User: How does a small helical binder grip a patch where a few greasy side chains sit among acids and bases? The target is a DUF3616 domain-containing protein from Methylomonas.

Target: MDRKNYEGSSNVSGAVALDGNYFVVADDEENRLSVFEKGPEQTLNPAIALSRVFDGEIEDGKGCEIDLEGAAAIGNVYFWIGSHSTNKDGERRPSRHRLFALQIQRNATGEFSGQRYGRIYRTLIDDLILDRRFKPYRLDKAVGIAPKASGGLSIEGLAATPEQSLLIGFRNPLAGGTEKNGRLQDAKALIVPLLNPLNLLQGQTATFGDPIELDLGGYGIRDIAWRQGDEYLIVAGPYHANEDRSEKHRLYLWHSNKPTHKPKRLDADLGELNIEAAFFFPGQTDWVELLSDDGDTKGFQCVSVRL

Starting minibinder: SAADERETYELLEEVLRWFVDNADDDEQEREAREFVREFRELEESGDPDGPENARELLRRFLRKVRARQ

Structure prediction before any mutation:
């Protein structure tokens, strides 16, 4: 287990590698993306302001946050998803209902910049409510319930597949289960496959695959990272508030082409980490990068864990 | 406003529930999704009246379906 500290972004969520040397991180309060070079030296790169990339269609300021939680790459197109959650009091935040993409490239002076890819998709939850296959998850109710309450809505996972689709991972709601002592138990985590993300952002209607339900020991999805072939690393954690960290995060390996094969829980000592994002550098399938912003610094930690 | 946002969510929930209960095939699902897209385009148009126009679209739909009962 190898630890590195990064400064310049403290509300990290959603992350994905750009190449073998650089990765990009979302800030869930500041509608911006920050590029970091892998290693002990911290090169300052200008933040990519989403309000600038999207010509004011994404605004800055109070009540305008996207609450970015997930990131994934299809070729050089980098997808980002907001939590789709209410605030803690159950009040709707339309700015959080977004899935969009950028192409990110390095200019002649070595600075990274982003260029929008197509439109911002704003109707994910509405489209899922209207798709009969997702009726059992009651997203029509969840959309108005606080993200850490039983039956609330929080999207925190995003992964690209080799078939150029996206897997959308829900922390909440969970599938099935029984309420006991104010907690939902024995439920499975929900994944929604979005089959046409590139064409969707070019203006087409969303096409979904069948819902996927994963047994993560009653936990929801905190992130999904494509590893290789049909294999994904899943970061799992409780749907409810966990401020005392009595319930630790877990890592699972999941094979998407083996529907009868349950996700395998990994025996990794994550220690004190509250994992906000997971990704792999290209070709580094034995090492997962885990991001944590555990509050003591103006930055975040990246922990490299051997699988 | 908070009251306006609450009314929007209540109207939208009722409209979505009606579609879930009454849309029986792929064409009707497509039509429902296009209605919701029109609502969102009005709400997010940048027009100062956009949010109220979007709420009125929902109200008109609900008046229409309630009148059939």
């Amino acid at each position: 287990m190898d630890r590195k500290n990064y400064e310049g972004s403290s509300n990290v969520s959603g992350a994905v590698a750009l190449d073998g040397n650089y990765f990009v991180v979302a800030d869930d309060e500041e509608n911006r993306l920050s590029v970091f070079e892998k290693g002990p030296e911290q090169t300052l790169n200008p933040a990519i302001a989403l309000s600038r990339v999207f010509d004011g269609e994404i605004e800055d300021g109070k009540g305008c946050e996207i609450d970015l939680e997930g990131a994934a790459a299809i070729g050089n197109v980098y997808f980002w998803i907001g939590s789709h959650s209410t605030n803690k009091d159950g009040e709707r935040r339309p700015s959080r209902h977004r899935l969009f993409a950028l192409q990110i490239q390095r200019n002649a002076t070595g600075e990274f910049s982003g260029q929008r890819y197509g439109r911002i998709y704003r109707t994910l939850i509405d489209d899922l409510i209207l798709d009969r296959r997702f009726k059992p998850y009651r997203l029509d109710k969840a959309v108005g319930i606080a993200p850490k309450a039983s039956g609330g809505l929080s999207i925190e996972g995003l992964a690209a597949t080799p078939e150029q689709s996206l897997l959308i991972g829900f922390r909440n709601p969970l599938a099935g289960g029984t309420e006991k002592n104010g907690r939902l138990q024995d439920a499975k985590a929900l994944i929604v496959p979005l089959l046409n993300p590139l064409n969707l952002l070019q203006g087409q209607t969303a096409t979904f695959g069948d819902p996927i339900e994963l047994d993560l020991g009653g936990y929801g999805i905190r992130d999904i990272a494509w590893r290789q072939g049909d294999e994904y690393l899943i970061v799992a954690g409780p749907y409810h508030a966990n401020e005392d960290r009595s319930e630790k995060h877990r890592l699972y390996l999941w094979h998407s082409n083996k529907p009868t094969h349950k996700p395998k829980r990994l025996d990794a000592d994550l220690g004190e980490l509250n994992i906000e994002a997971a990704f792999f550098f290209p070709g580094q399938t034995d090492w997962v990068e885990l991001l944590s912003d555990d509050g003591d610094t103006k930055g975040f930690q990246c922990v490299s864990v051997r699988l | 406003s908070a009251a306006d946002e609450r009314e929007t969510y209540e109207l939208l929930e009722e409209v979505l529930r009606w579609f879930v209960d009454n849309a029986d095939d792929d064409e009707q699902e497509r039509e429902a999704r296009e209605f919701v897209r029109e609502f969102r385009e009005l709400e997010e148009s940048g027009d100062p009246d956009g949010p109220e126009n979007a709420r009125e679209l929902l109200r008109r739909f609900l008046r229409k379906v309630r009148a059939r009962q």

Model: It has to cover the hydrocarbon while accommodating the charges around it. Initially, binder Leu16, Phe19, Val20 and Ala32 gather around target Ile129 and Leu130, while binder Glu29 and Arg40 pair with target Arg132 and Asp126. All structures and changes in binding here are computational predictions, with no laboratory measurement behind them.

User: What does Ala32Ser do?

Model: It is predicted to destabilize the complex. Ala32, in the binder's second helix, rests against target Leu130, and a hydroxyl may suit that greasy neighbor poorly. The mutant cannot be placed reliably, so alanine stays.

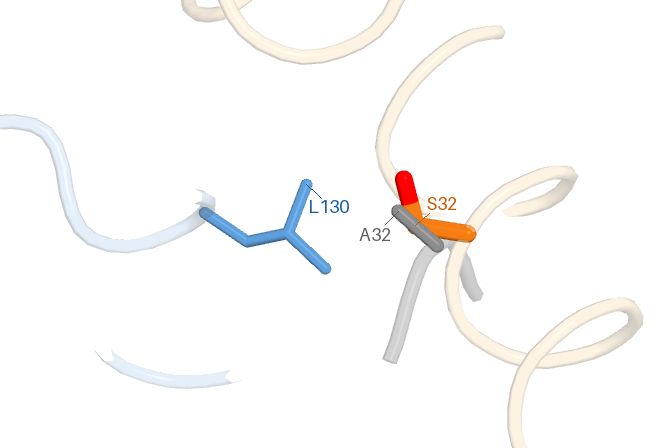
Ala32Ser overlaid on the parent pose near target Leu130, with the old side chain gray, the new one orange and target residues blue. These views use one predicted model apiece and draw its polar contacts as dashes; the description keeps to bonds found in a majority of the models.

User: And Tyr9Arg/Glu13Ser/Arg40Asn?

Model: The combination is computed to be roughly neutral. The binder shifts, and position 9 in its first helix trades contact with target Arg92 for a salt bridge to Asp126. Ser13 hydrogen-bonds to target Arg92, but Asn40 loses arginine's bridge to Asp126. Gains and losses may cancel, and the parent sequence is unchanged.

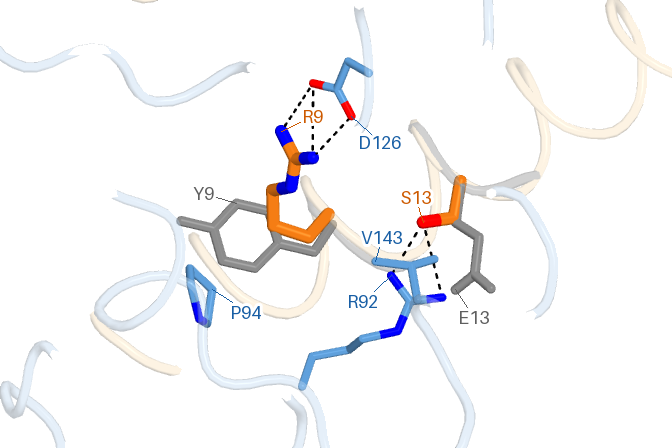
Tyr9Arg and Glu13Ser near target Arg92, Pro94 and Asp126, with the old binder overlaid on the new pose.

User: What about Arg17Thr?

Model: This swap is predicted to stabilize the complex greatly. Arg17, in the first helix, has no lasting partner, whereas threonine hydrogen-bonds to target Asp140. The binder shifts, letting Val20's backbone bond to target Lys135 and Asp21 pair with target Arg138. A short, uncharged side chain probably fits better among these bases. This mutant becomes the parent sequence.

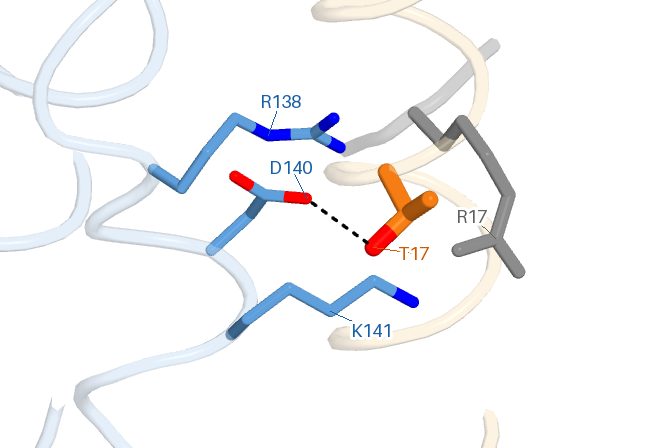
Arg17Thr beside target Arg138, Asp140 and Lys141.

User: How does Leu12Ile/Asp21Asn/Ala32Tyr fare?

Model: It is computed to be very unfavorable and is dropped. In a different pose, Ile12 reaches target Leu130, and Tyr32 spreads over target Thr123, Asp126 and Leu130, hydrogen-bonding to Asp127. Neutral Asn21 loses the bridge to target Arg138. That loss or the bulky ring could be responsible.

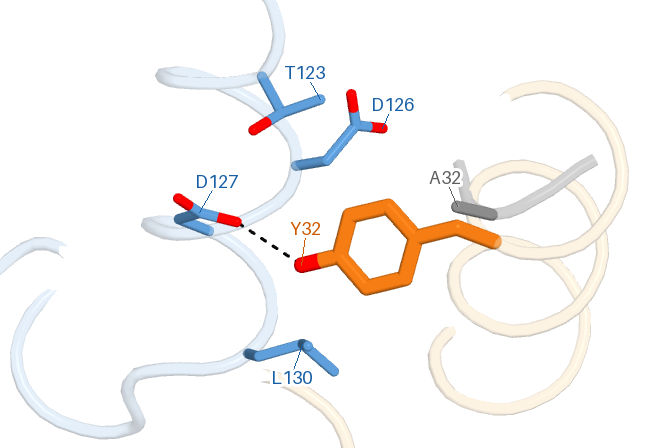
Ala32Tyr near target Thr123, Asp126, Asp127 and Leu130, with the old binder overlaid on the new pose.

User: What happens with Arg40Gln?

Model: The prediction is that it is harmful. Glutamine lies against target Thr123 but cannot reproduce arginine's salt bridge to Asp126, which suggests that positive charge is useful here on the second helix. Arg40 stays.

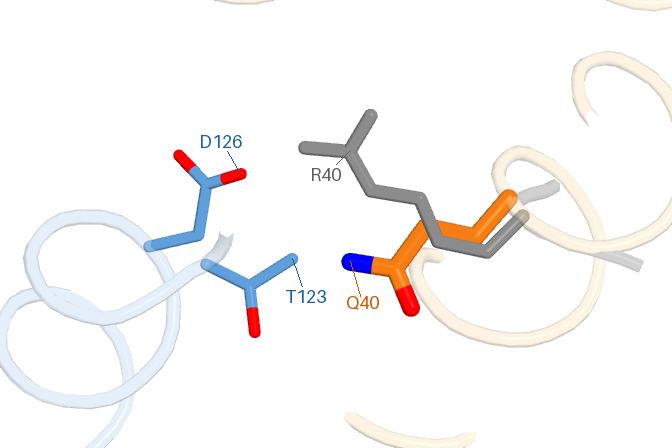
Arg40Gln beside target Thr123 and Asp126.

User: And Leu12Val?

Model: It is predicted to destabilize the complex severely, so leucine remains. Both side chains merely graze target Asp126, and the contacts do not explain the result.

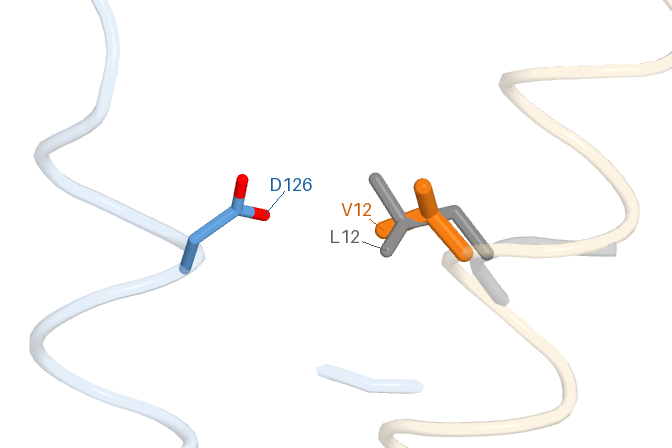
Leu12Val near target Asp126.

User: What of Thr8Ser/Tyr9Arg/Asp25Thr?

Model: Together they are computed to be favorable, giving a new parent sequence. Arg9 exchanges tyrosine's contacts with target Arg92 and Pro94 for a bridge to Asp126. Thr25, in the binder's loop, makes a backbone hydrogen bond to target Arg132, and binder Arg33 now pairs with target Asp131. Position 8 has no lasting contact either way. The added polar links may explain the gain, though no swap is isolated.

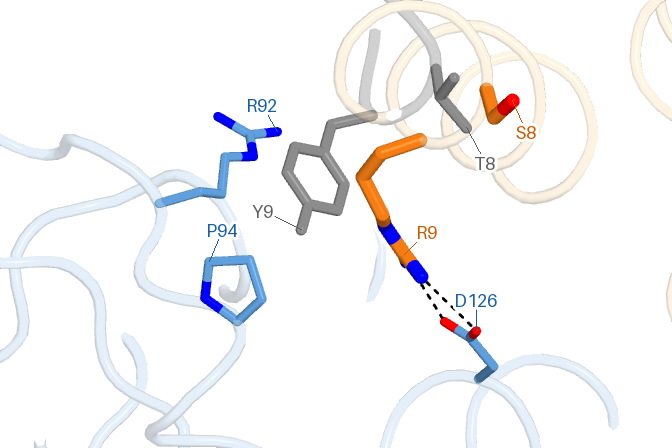
Tyr9Arg and Thr8Ser near target Arg92, Pro94 and Asp126.

User: How about Leu16Asn/Phe19Ile?

Model: This pair is predicted to be very harmful and is not kept. Leu16 spans target Asp126, Ile129 and Leu130, while asparagine reaches only Ile129. Ile19 settles against target Leu130, but binder Arg9 and Arg33 lose their bridges. A polar group on the greasy patch is a plausible cause.

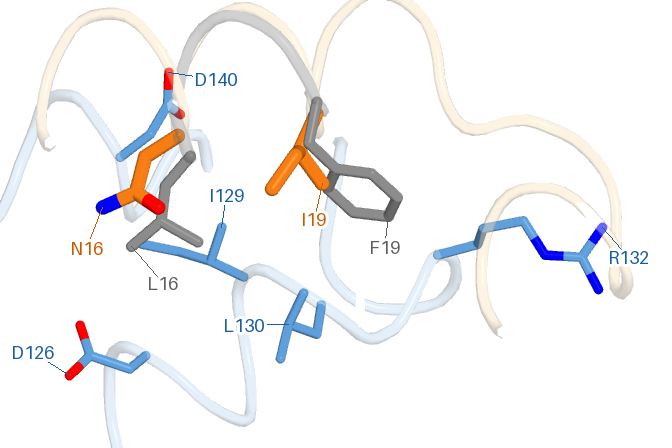
Leu16Asn/Phe19Ile near target Asp126, Ile129, Leu130 and Arg132.

User: What does Arg9Lys do?

Model: It is computed to be strongly unfavorable, so arginine stays. Lysine keeps the charge yet loses the bridge to target Asp126. Arginine's longer reach and forked, hydrogen-bonding tip probably matter.

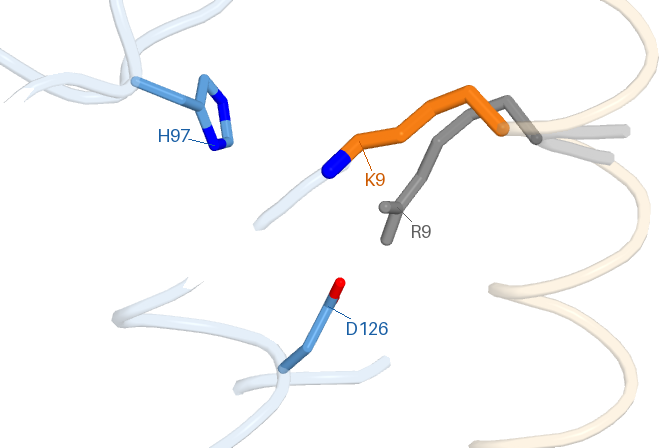
Arg9Lys near target His97 and Asp126.

User: And Leu12Ala/Asp24Glu/Asp26Tyr?

Model: These are predicted to destabilize the complex badly and are discarded. In the parent sequence, Leu12 skims target Asp126, while Asp24 and Asp26 pair with target Lys135 and Arg132. Lengthening one acid and removing the other may upset those pairings, but the mutant has no dependable modelled position, and changing Leu12 could also contribute.

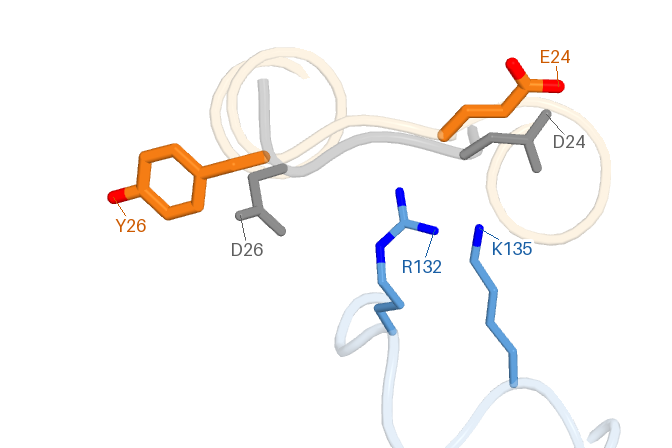
Asp24Glu and Asp26Tyr near target Arg132 and Lys135.

User: What about Val20Phe/Asp21Gln?

Model: The computed effect is highly unfavorable, and the parent sequence stands. Phe20 keeps valine's contacts with target Lys135, Arg138 and Asp140, but Gln21 loses the Arg138 bridge. Binder Arg9, Thr17 and Arg33 also lose polar links to target acids. Either the lost charge or the added bulk could be responsible.

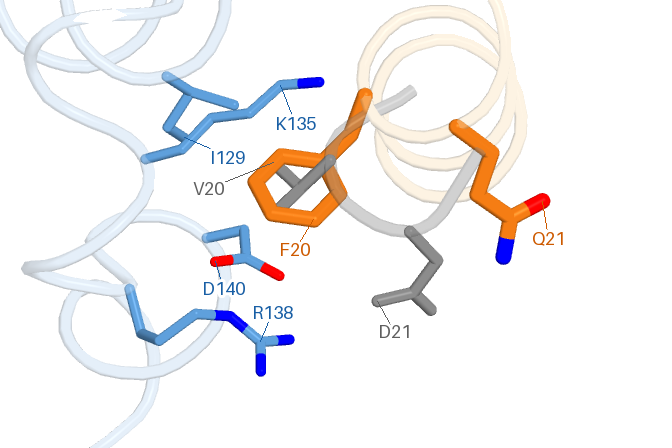
Val20Phe/Asp21Gln near target Ile129, Lys135, Arg138 and Asp140.

User: How does Glu13Met/Glu43Met turn out?

Model: It is predicted to be helpful and becomes the parent sequence. Position 13 gives up a bridge to target Arg92 and lies against Asp140 and Val143, where a flexible, nonpolar chain plausibly fits better than an acid. Binder Phe19 gains contact with target Arg132, while Arg40 leaves target Asp126 and pairs with Asp127. Position 43 makes no lasting contact, though its contribution cannot be separated.

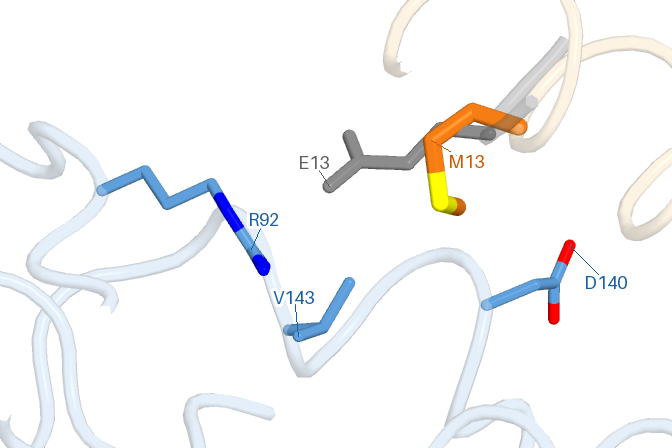
Glu13Met near target Arg92, Asp140 and Val143.

User: And Arg9Lys/Arg33Trp?

Model: This mutant is predicted to destabilize the complex sharply and is set aside. Lys9 touches target Pro94 instead of bridging to Asp126. Trp33 covers target Asp127, Leu130 and Thr205, but loses the Asp131 bridge and a hydrogen bond to Leu130's backbone. Since Arg9Lys alone is already computed to be unfavorable, tryptophan's share is unclear.

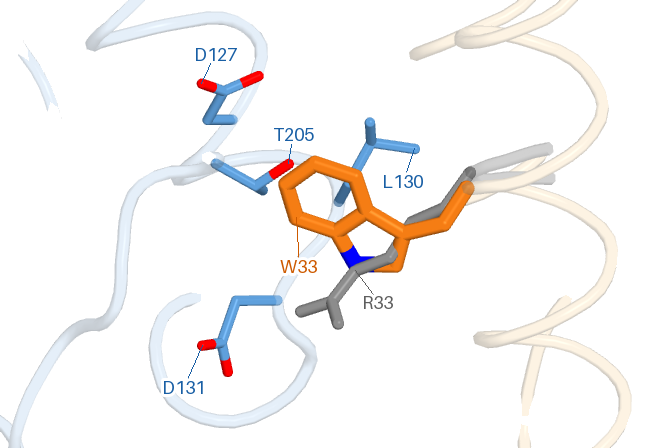
Arg33Trp near target Asp127, Leu130, Asp131 and Thr205.

User: What of Leu16Lys/Thr25Glu/Arg40Tyr?

Model: They are computed to be deeply unfavorable and are left behind. No reliable binding mode emerges. Lys16 would put charge where leucine covers target Ile129 and Leu130, and Tyr40 cannot form a salt bridge to target Asp127. Both are plausible costs, whereas Thr25 only brushes target Arg132.

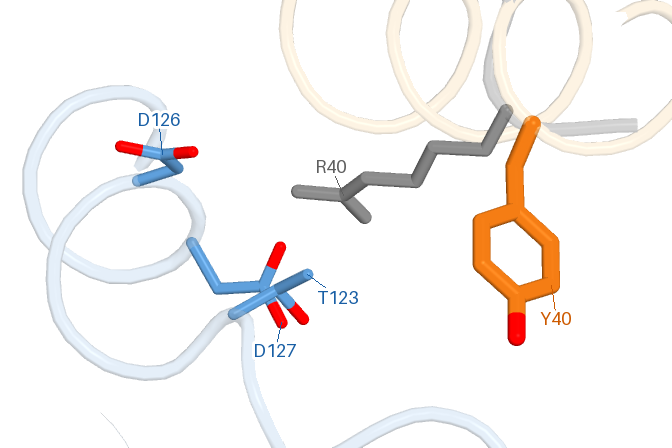
Arg40Tyr overlaid on the parent pose near target Thr123, Asp126 and Asp127.

User: How about Asp21Gln/Ala32Phe/Arg33Val?

Model: The prediction is very harmful, so the parent sequence holds. The mutant's placement is uncertain. It removes the charges that pair with target Arg138 and Asp131 and puts a large ring near target Leu130, any of which might matter.

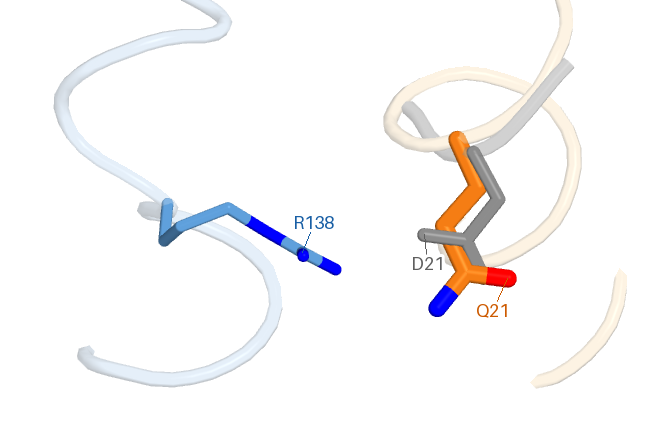
Asp21Gln overlaid on the parent pose near target Arg138.

User: And Asp24Lys/Arg33Ser?

Model: They are predicted to destabilize the complex heavily and are not adopted. Lys24 faces target Lys135 with like charge, probably turning attraction into repulsion. Short Ser33 scarcely reaches target Leu130 and loses the Asp131 bridge.

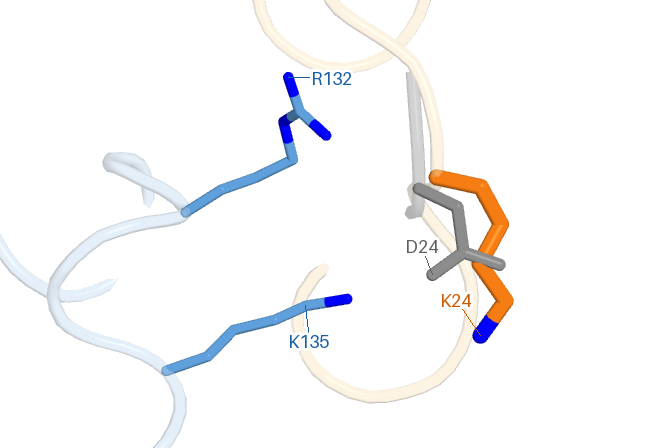
Asp24Lys near target Arg132 and Lys135.

User: Which design comes out best?

Model: The one carrying Thr8Ser/Tyr9Arg/Glu13Met/Arg17Thr/Asp25Thr/Glu43Met. It is predicted to be far more favorable than the start, with a confidently modelled interface.

Final sequence: SAADERESRELLMEVLTWFVDNADTDEQEREAREFVREFRELMESGDPDGPENARELLRRFLRKVRARQ

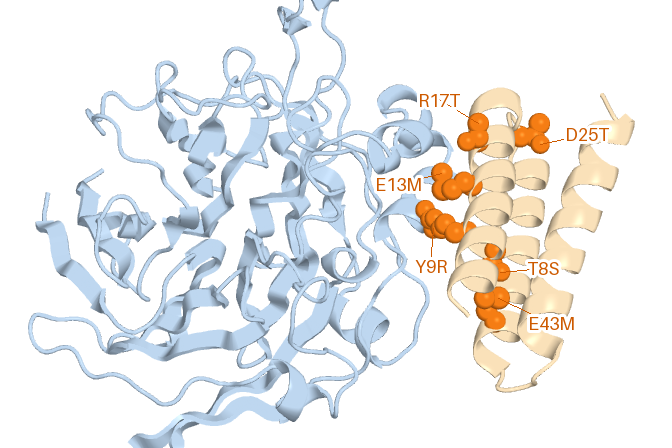
The final complex, with the target pale blue, the binder pale orange and side chains that differ from the start as orange spheres.

User: So what does this target want?

Model: The predictions favor a nonpolar center ringed by matched charges. Binder Leu16, Phe19 and Val36 cover the target's Ile129 and Leu130 patch, while Met13 and Val20 flank target Asp140. Threonine at 17, hydrogen-bonding to that acid, gives the clearest single gain. Binder arginines at 9, 33 and 40 meet target Asp126, Asp131 and Asp127. Binder Asp21 and Asp24 meet target Arg138 and Lys135, and Asp26 and Glu29 meet Arg132.

Single swaps argue against lysine at 9, valine at 12, serine at 32 and glutamine at 40. Combined swaps suggest, less firmly, avoiding polar residues at 16, large rings at 20 or 32, and loss of the charges at 21, 24, 26 or 33.